The target is a carboxymuconolactone decarboxylase-like domain-containing protein from Alphaproteobacteria. Its site combines helices and neighbouring loops, and offers polar side chains, hydrophobic surface and exposed backbone.

Target sequence: MIQGFEPIRDAEWPAEIADMLSGFAGGLNVYRTMAHHPALLRAWSNLREHVVNQTSLGAEQSEVVILRTGTRLGSSYEWHQHIIRGRKAGLSDARIARLGGPLDAITGGDALLAKAVDELFDNNRLSPETCAELSLRIGKHGILDLLATVGFYSTLGYLLNSFETPLDQSIADELTRQPLGA

Starting minibinder, 68 residues: RRRRRPMTSAERLQAYYRRYKRWRRRRGLPVTMGEFYFFLAEVLRRGRGLSDDEVLAKIEEIFDEAAR

Backbone model:
Amino acid sequence: MIQGFEPIRDAEWPAEIADMLSGFAGGLNVYRTMAHHPALLRAWSNLREHVVNQTSLGAEQSEVVILRTGTRLGSSYEWHQHIIRGRKAGLSDARIARLGGPLDAITGGDALLAKAVDELFDNNRLSPETCAELSLRIGKHGILDLLATVGFYSTLGYLLNSFETPLDQSIADELTRQPLGA
Amino acid sequence: RRRRRPMTSAERLQAYYRRYKRWRRRRGLPVTMGEFYFFLAEVLRRGRGLSDDEVLAKIEEIFDEAAR
Repeated sequence: MIQGFEPIRDAEWPAEIADMLSGFAGGLNVYRTMAHHPALLRAWSNLREHVVNQTSLGAEQSEVVILRTGTRLGSSYEWHQHIIRGRKAGLSDARIARLGGPLDAITGGDALLAKAVDELFDNNRLSPETCAELSLRIGKHGILDLLATVGFYSTLGYLLNSFETPLDQSIADELTRQPLGA
Repeated sequence: RRRRRPMTSAERLQAYYRRYKRWRRRRGLPVTMGEFYFFLAEVLRRGRGLSDDEVLAKIEEIFDEAAR
């Protein structure tokens, strides 16, 4: 574990972002880790509001993209958190489990979104074919929100993987109580 | 002899995932996130009533049995 990037506790919370402790930033260890750089976390919050709460993808499609991004990054933290979020967004445990496996096992409407994520990780771009299919399903705003979501959660994934950020206790408790059934 | 304190659930999931990764790599197989959660469910089920040390001692046996 890399020292100096532990999630900041309430007692040590930076004064310049004191207003953020009671919001999203105090709720998850990923943001308590980003809080080592208060200016970054404050700037991050504006993009987060759009990507998390206002995305044109809607909650269900957003969680598909996030889970697939976490798969490609090997981020167990993102996966643990987004099992819970995916369930709340209406994803069945079977759909969630498939997003963690090979692309050709992903069926239905999730397949196009997962393929898009995979292309970004494999080739650093969407293929023209995938762009055309996405345009019909989610439009221009949806394509841009998909790209932003992948970038947003890739940045968090690099942080989580680099610093081995510990999973939040409440998330671990929920997954122990209700593990993914598959 | 002094007993270790029980792991928190977060420590436990992290330890199980590290063991799953090692188990897959020794078999020459890729590590997959979705598959881990299938094995996690089996570890939790078969580990009821066992200490953390007991679960970790037999966790690869559990993985092997669940993989059949």

All structures and binding effects described here are computed rather than measured.

At the start, binder Thr8 and the first helix lie along target Leu167 to Leu175, with binder Tyr17 reaching target Ser76. The second helix runs from target Gly100, which forms backbone hydrogen bonds with binder Met33 and Gly34, past target Trp79 and His80 to Thr176 and Pro179. Each trial changes the parent sequence, meaning the best design so far.

## Trial 1: Thr32Ile

Our model suggests that Thr32Ile hinders recognition of the target. Binder Thr32 sits in the loop before the second helix and only grazes target Gly100. The variant cannot be placed reliably, so its contacts are unknown. Threonine can cap the start of a helix with its hydroxyl, and isoleucine may lose that support. Thr32 stays.

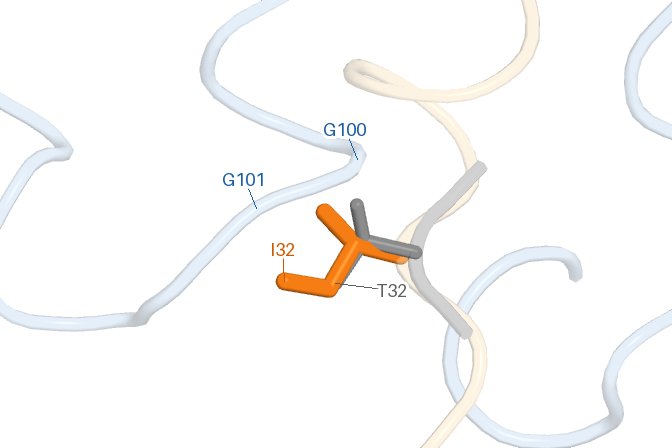
Thr32Ile near target Gly100 and Gly101, with the old side chain in gray, the new one in orange and target residues in blue. Each close-up shows one of several predicted models, with close polar atoms joined by dashes; the text counts only contacts that most of the models share.

## Trial 2: Ser9Leu

Scoring of Ser9Leu places its predicted binding far below that of the parent sequence. In the first helix, binder Ser9 hydrogen bonds to target Gln169 and Asp173, including the latter's backbone, and rests against Ala172. Leucine yields no dependable binding arrangement, plausibly because it removes the hydroxyl and adds bulk at a close approach. The change is dropped.

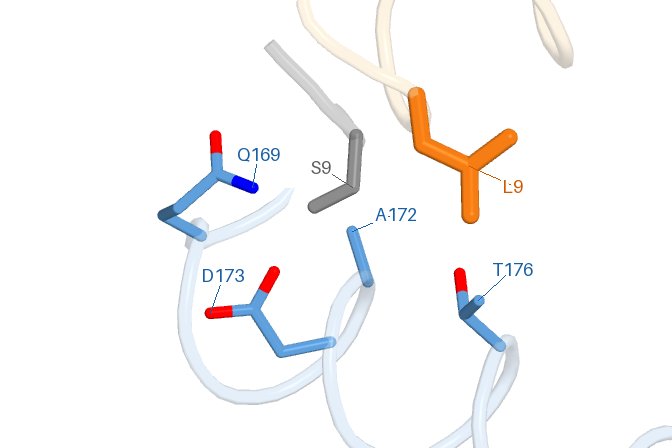
Ser9Leu beside target Gln169, Ala172, Asp173 and Thr176.

## Trial 3: Tyr37Leu

If Tyr37Leu is applied, binding is expected to fall sharply. From the second helix, binder Tyr37 lies against target Trp79, His80, Ile83 and Leu180 and hydrogen bonds to His80. The variant's position on the target is uncertain. Leucine is hydrophobic but has no polar group, which this spot may need. The parent sequence stands.

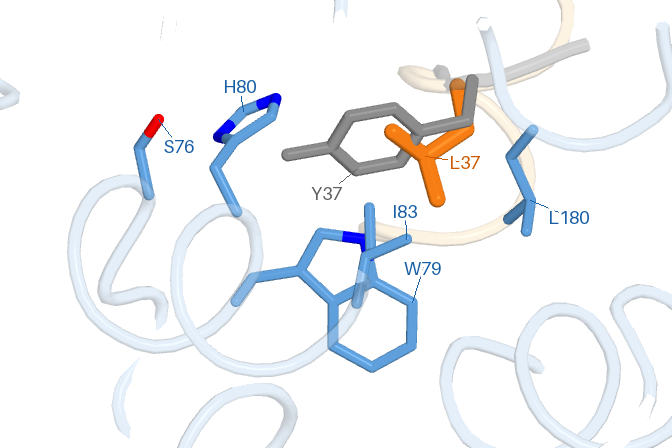
Tyr37Leu among target Ser76, Trp79, His80, Ile83 and Leu180.

## Trial 4: Leu13Phe

The model suggests that Leu13Phe greatly weakens recognition. Binder Leu13, in the first helix, makes hydrophobic contact with target Ala172 and Leu175. No trustworthy complex emerges with phenylalanine. The larger, rigid ring may not fit the interface as this parent sequence arranges it, and Leu13 is retained.

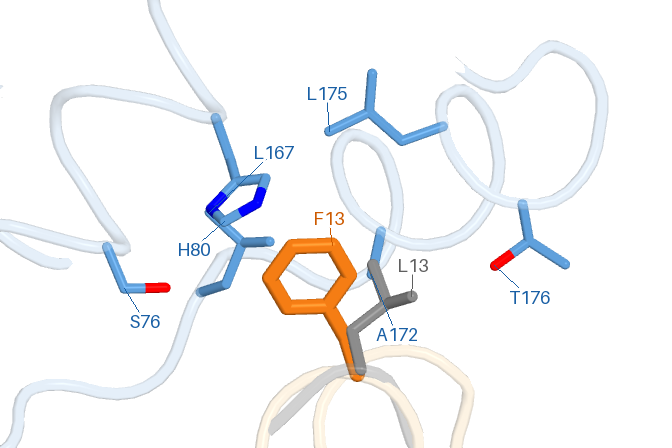
Leu13Phe with nearby target residues, including His80, Leu167, Ala172 and Leu175.

## Trial 5: Phe38Arg

Scoring puts Phe38Arg above the parent sequence in predicted binding. Neither side chain at this second-helix position keeps a steady contact with the target, although binder Tyr37 gains a hydrogen bond to the backbone of target Ser76. The benefit appears indirect, perhaps because a charged residue suits a position outside the interface better than a hydrophobic ring does. Phe38Arg is carried forward.

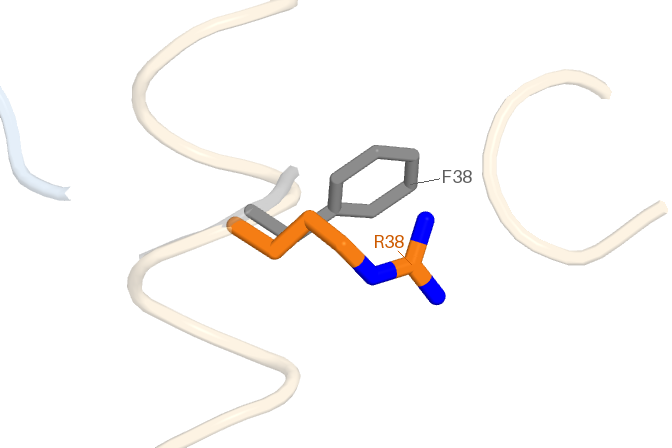
Phe38Arg, with no target residue near enough to be drawn.

## Trial 6: Ser9Ile

With Ser9Ile applied, predicted binding drops steeply. Isoleucine cannot reproduce the side-chain hydrogen bonding of binder Ser9 with target Gln169 and Asp173, and the model finds no convincing placement for the variant. Together with the leucine result, this points to a need for small size, a hydroxyl or both. Ser9 stays.

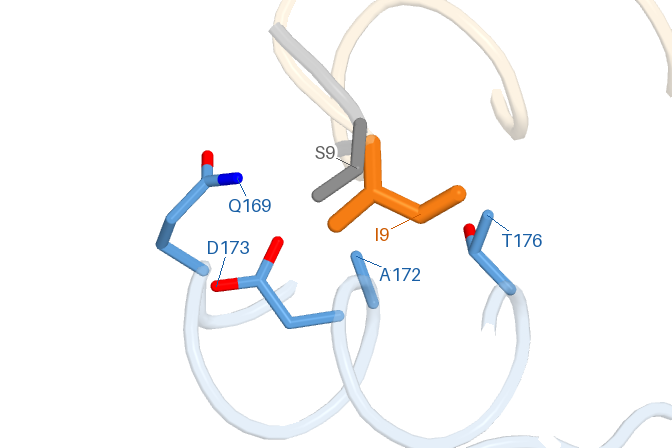
Ser9Ile laid onto the parent's pose, beside target Gln169, Ala172, Asp173 and Thr176.

## Trial 7: Ala10Trp

Our model suggests that Ala10Trp severely hinders recognition. In the parent sequence, binder Ala10 tucks its methyl group from the first helix against target Leu167 and Gln169. The variant's contacts cannot be assigned with confidence, but a bulky indole could well hold the helix away from this surface. The change is discarded.

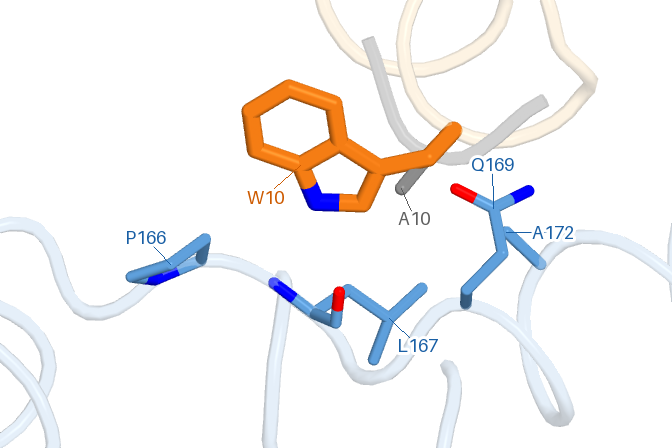
Ala10Trp next to target Pro166, Leu167, Gln169 and Ala172.

## Trial 8: Leu13Glu

Leu13Glu scores far below the parent sequence in modelled binding. Binder Leu13 now touches target His80 and Ala172, while the glutamate variant has no well-defined bound position. A carboxylate is costly to strip of water, and that probably counts against it in a spot suited to nonpolar packing. Leu13 is kept.

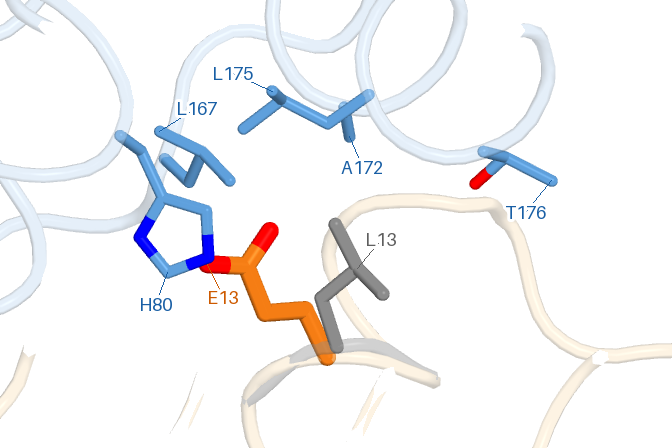
Leu13Glu overlaid on the parent's pose, among target His80, Leu167, Ala172, Leu175 and Thr176.

## Trial 9: Tyr37Ser

If Tyr37Ser is applied, binding is predicted to go up. Serine gives up tyrosine's contacts with target Ser76, His80 and Ile83, but hydrogen bonds to Trp79 and still touches Leu180. Elsewhere, binder Arg18 gains a salt bridge with target Glu164, binder Phe36 meets target His80, and binder Ala10 leaves target Leu167.

Removing the ring seems to let the interface resettle, while the hydroxyl supplies a hydrogen bond that leucine could not. The parent sequence becomes Tyr37Ser/Phe38Arg.

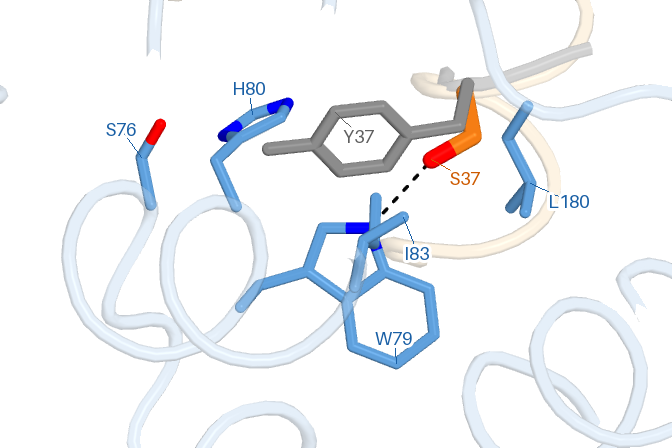
Tyr37Ser among target Ser76, Trp79, His80, Ile83 and Leu180.

## Trial 10: Tyr17Arg

The model indicates that Tyr17Arg strongly impairs recognition. Binder Tyr17, in the first helix, leans on target Ser76 and hydrogen bonds to the backbone of Gly74. Arginine touches and hydrogen bonds to Ser76 but misses Gly74. Binder Ser9 also loses its bonds to target Gln169 and the Asp173 backbone, gaining only packing against Asp173, and binder Leu13 parts from target His80. The long, charged side chain may unseat the helix, and Tyr17 stays.

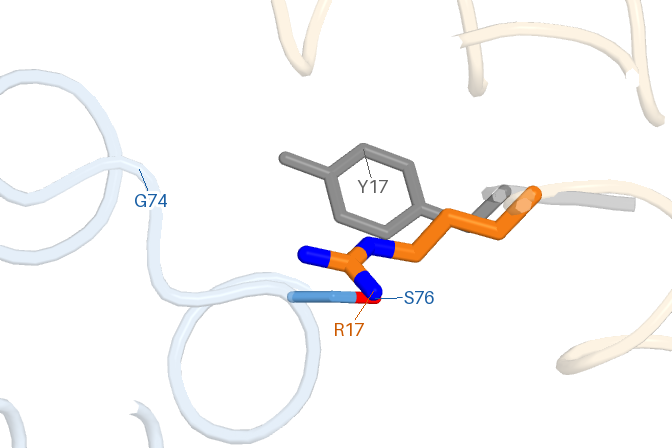
Tyr17Arg beside target Gly74 and Ser76.

## Trial 11: Thr32Asn

Scoring of Thr32Asn leaves predicted binding about level with the parent sequence. Threonine brushes target Gly100, and asparagine extends this faint contact to Gly101 and Pro102. Binder Met33 gains packing with target Thr71 and Gly100, while binder Leu44 loses target Pro179. Asparagine, unlike isoleucine, is a good helix cap, which may explain why it is tolerated. The change is not adopted.

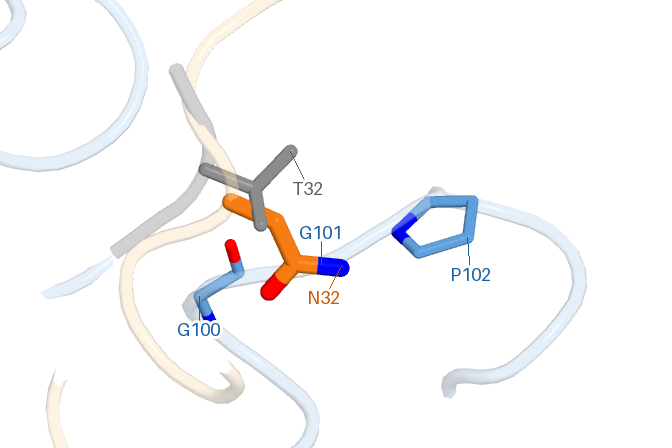
Thr32Asn near target Gly100, Gly101 and Pro102.

## Trial 12: Tyr17Ser

If the binder takes Tyr17Ser, binding is expected to go down. Serine scarcely reaches target Ser76 and loses tyrosine's hydrogen bond to the Gly74 backbone. Binder Leu13 again loses target His80, though binder Ser9 gains packing against target Asp173. A hydroxyl alone seems insufficient without the ring's reach and surface. Tyr17 is retained.

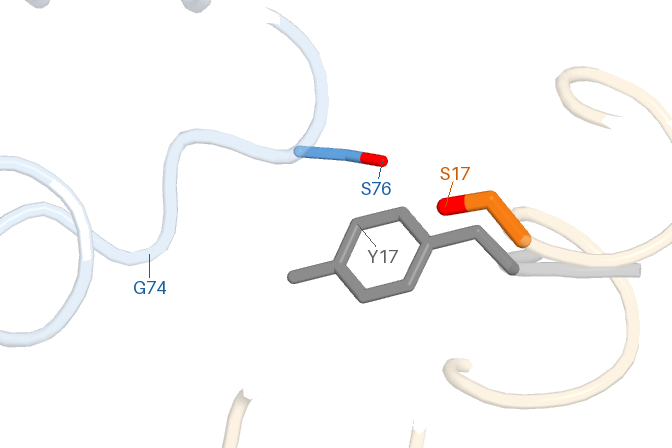
Tyr17Ser beside target Gly74 and Ser76.

## Trial 13: Leu13Phe

Our model suggests that Leu13Phe, made on the current parent sequence, has little effect on recognition. Leucine contacts target His80, and phenylalanine adds Leu167, Ala172 and Leu175. Losses elsewhere may offset this: binder Met33 trades target Ser76 for Thr71, and binder Ala41 loses target Pro179.

The same change is very costly in trial 4, so Tyr37Ser/Phe38Arg may have made room for the ring, though neither change is tested separately for this. The parent sequence keeps Leu13.

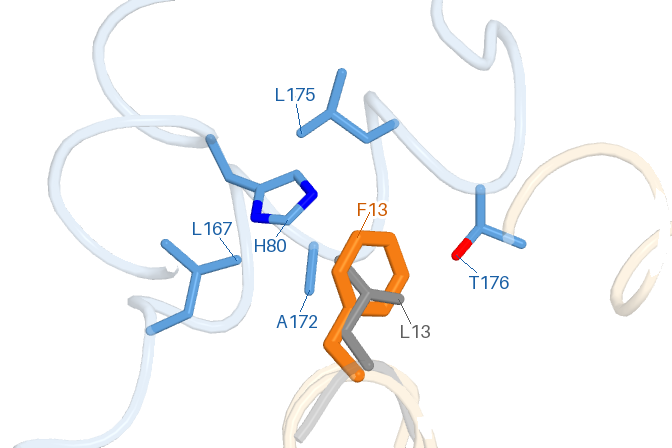
Leu13Phe among target His80, Leu167, Ala172, Leu175 and Thr176.

## Trial 14: Leu40Phe

Scoring places Leu40Phe above the parent sequence in predicted binding. In the second helix, binder Leu40 only skims target His80, whereas phenylalanine settles against target Leu175. The larger ring probably reaches hydrophobic surface that leucine leaves unused. Leu40Phe joins the parent sequence.

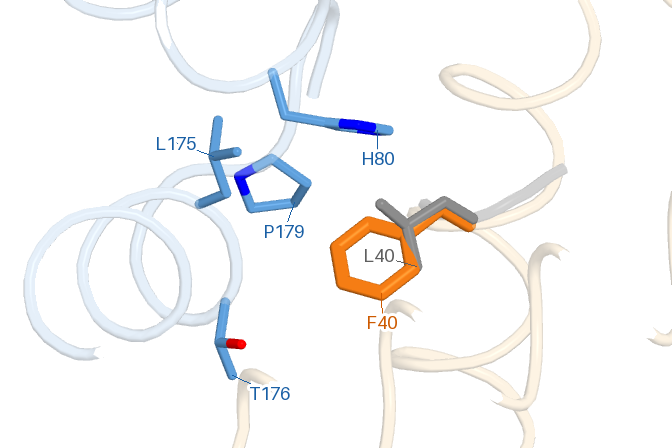
Leu40Phe with target His80, Leu175, Thr176 and Pro179.

## Trial 15: Leu13Ala

If Leu13Ala is applied, computed binding falls by a wide margin. Alanine loses leucine's packing against target His80 and makes only glancing contact with Leu167. Binder Tyr17 gains a hydrogen bond to the backbone of target Gly74, and binder Met33 exchanges target Ser75 for Thr71, but these shifts do not compensate. A methyl group likely leaves the space underfilled, and Leu13 stays.

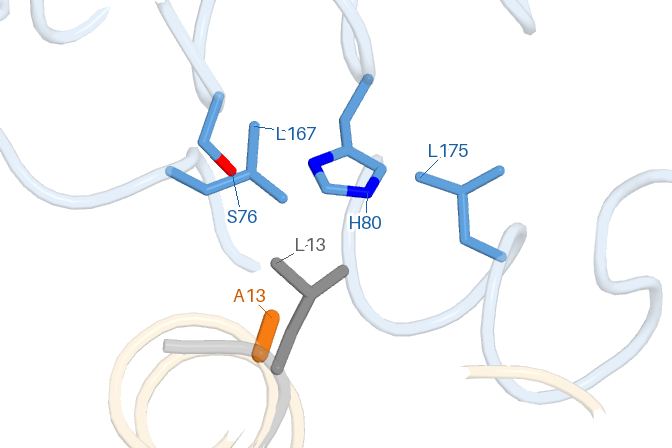
Leu13Ala near target Ser76, His80, Leu167 and Leu175.

## Final design

The best design is Tyr37Ser/Phe38Arg/Leu40Phe. Its predicted binding is far better than that of the starting design, and its interface is modelled with confidence.

Final sequence: RRRRRPMTSAERLQAYYRRYKRWRRRRGLPVTMGEFSRFFAEVLRRGRGLSDDEVLAKIEEIFDEAAR

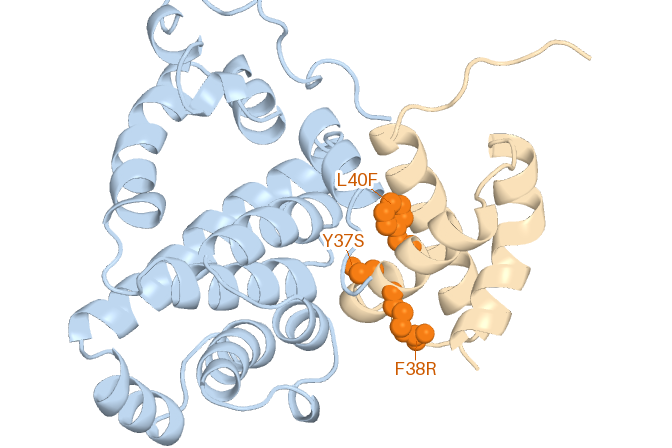
The whole final complex, with the target in pale blue, the binder in pale orange and the Tyr37Ser/Phe38Arg/Leu40Phe side chains as orange spheres.

## What this target wants

On the binder's first helix, the predictions favor a small hydrogen-bonding residue at position 9, facing target Gln169 and Asp173, and alanine over tryptophan at 10. Position 13 needs a sizeable hydrophobic side chain near target His80: leucine serves throughout, and phenylalanine only in the later background. At 17, against target Ser76, tyrosine is preferred to arginine or serine.

On the second helix, they favor serine at 37, bonding to target Trp79, phenylalanine at 40, against target Leu175, and arginine at 38, outside the interface. The preceding loop accepts polar threonine or asparagine at 32.

Other modelled contacts come from positions that no trial changes. Binder Thr8 bonds to target Gln169, binder Arg18 pairs with target Glu164, and the backbones of binder Met33 and Gly34 hold target Gly100. Binder Met33 also covers target Gly74 to Ser76 and Trp79, binder Phe36 meets target His80, and binder Ala41 and Leu44 rest on target Pro179.

The predictions argue against bulky hydrophobic residues at binder positions 9 and 10, glutamate or alanine at 13, isoleucine at 32 and leucine at 37.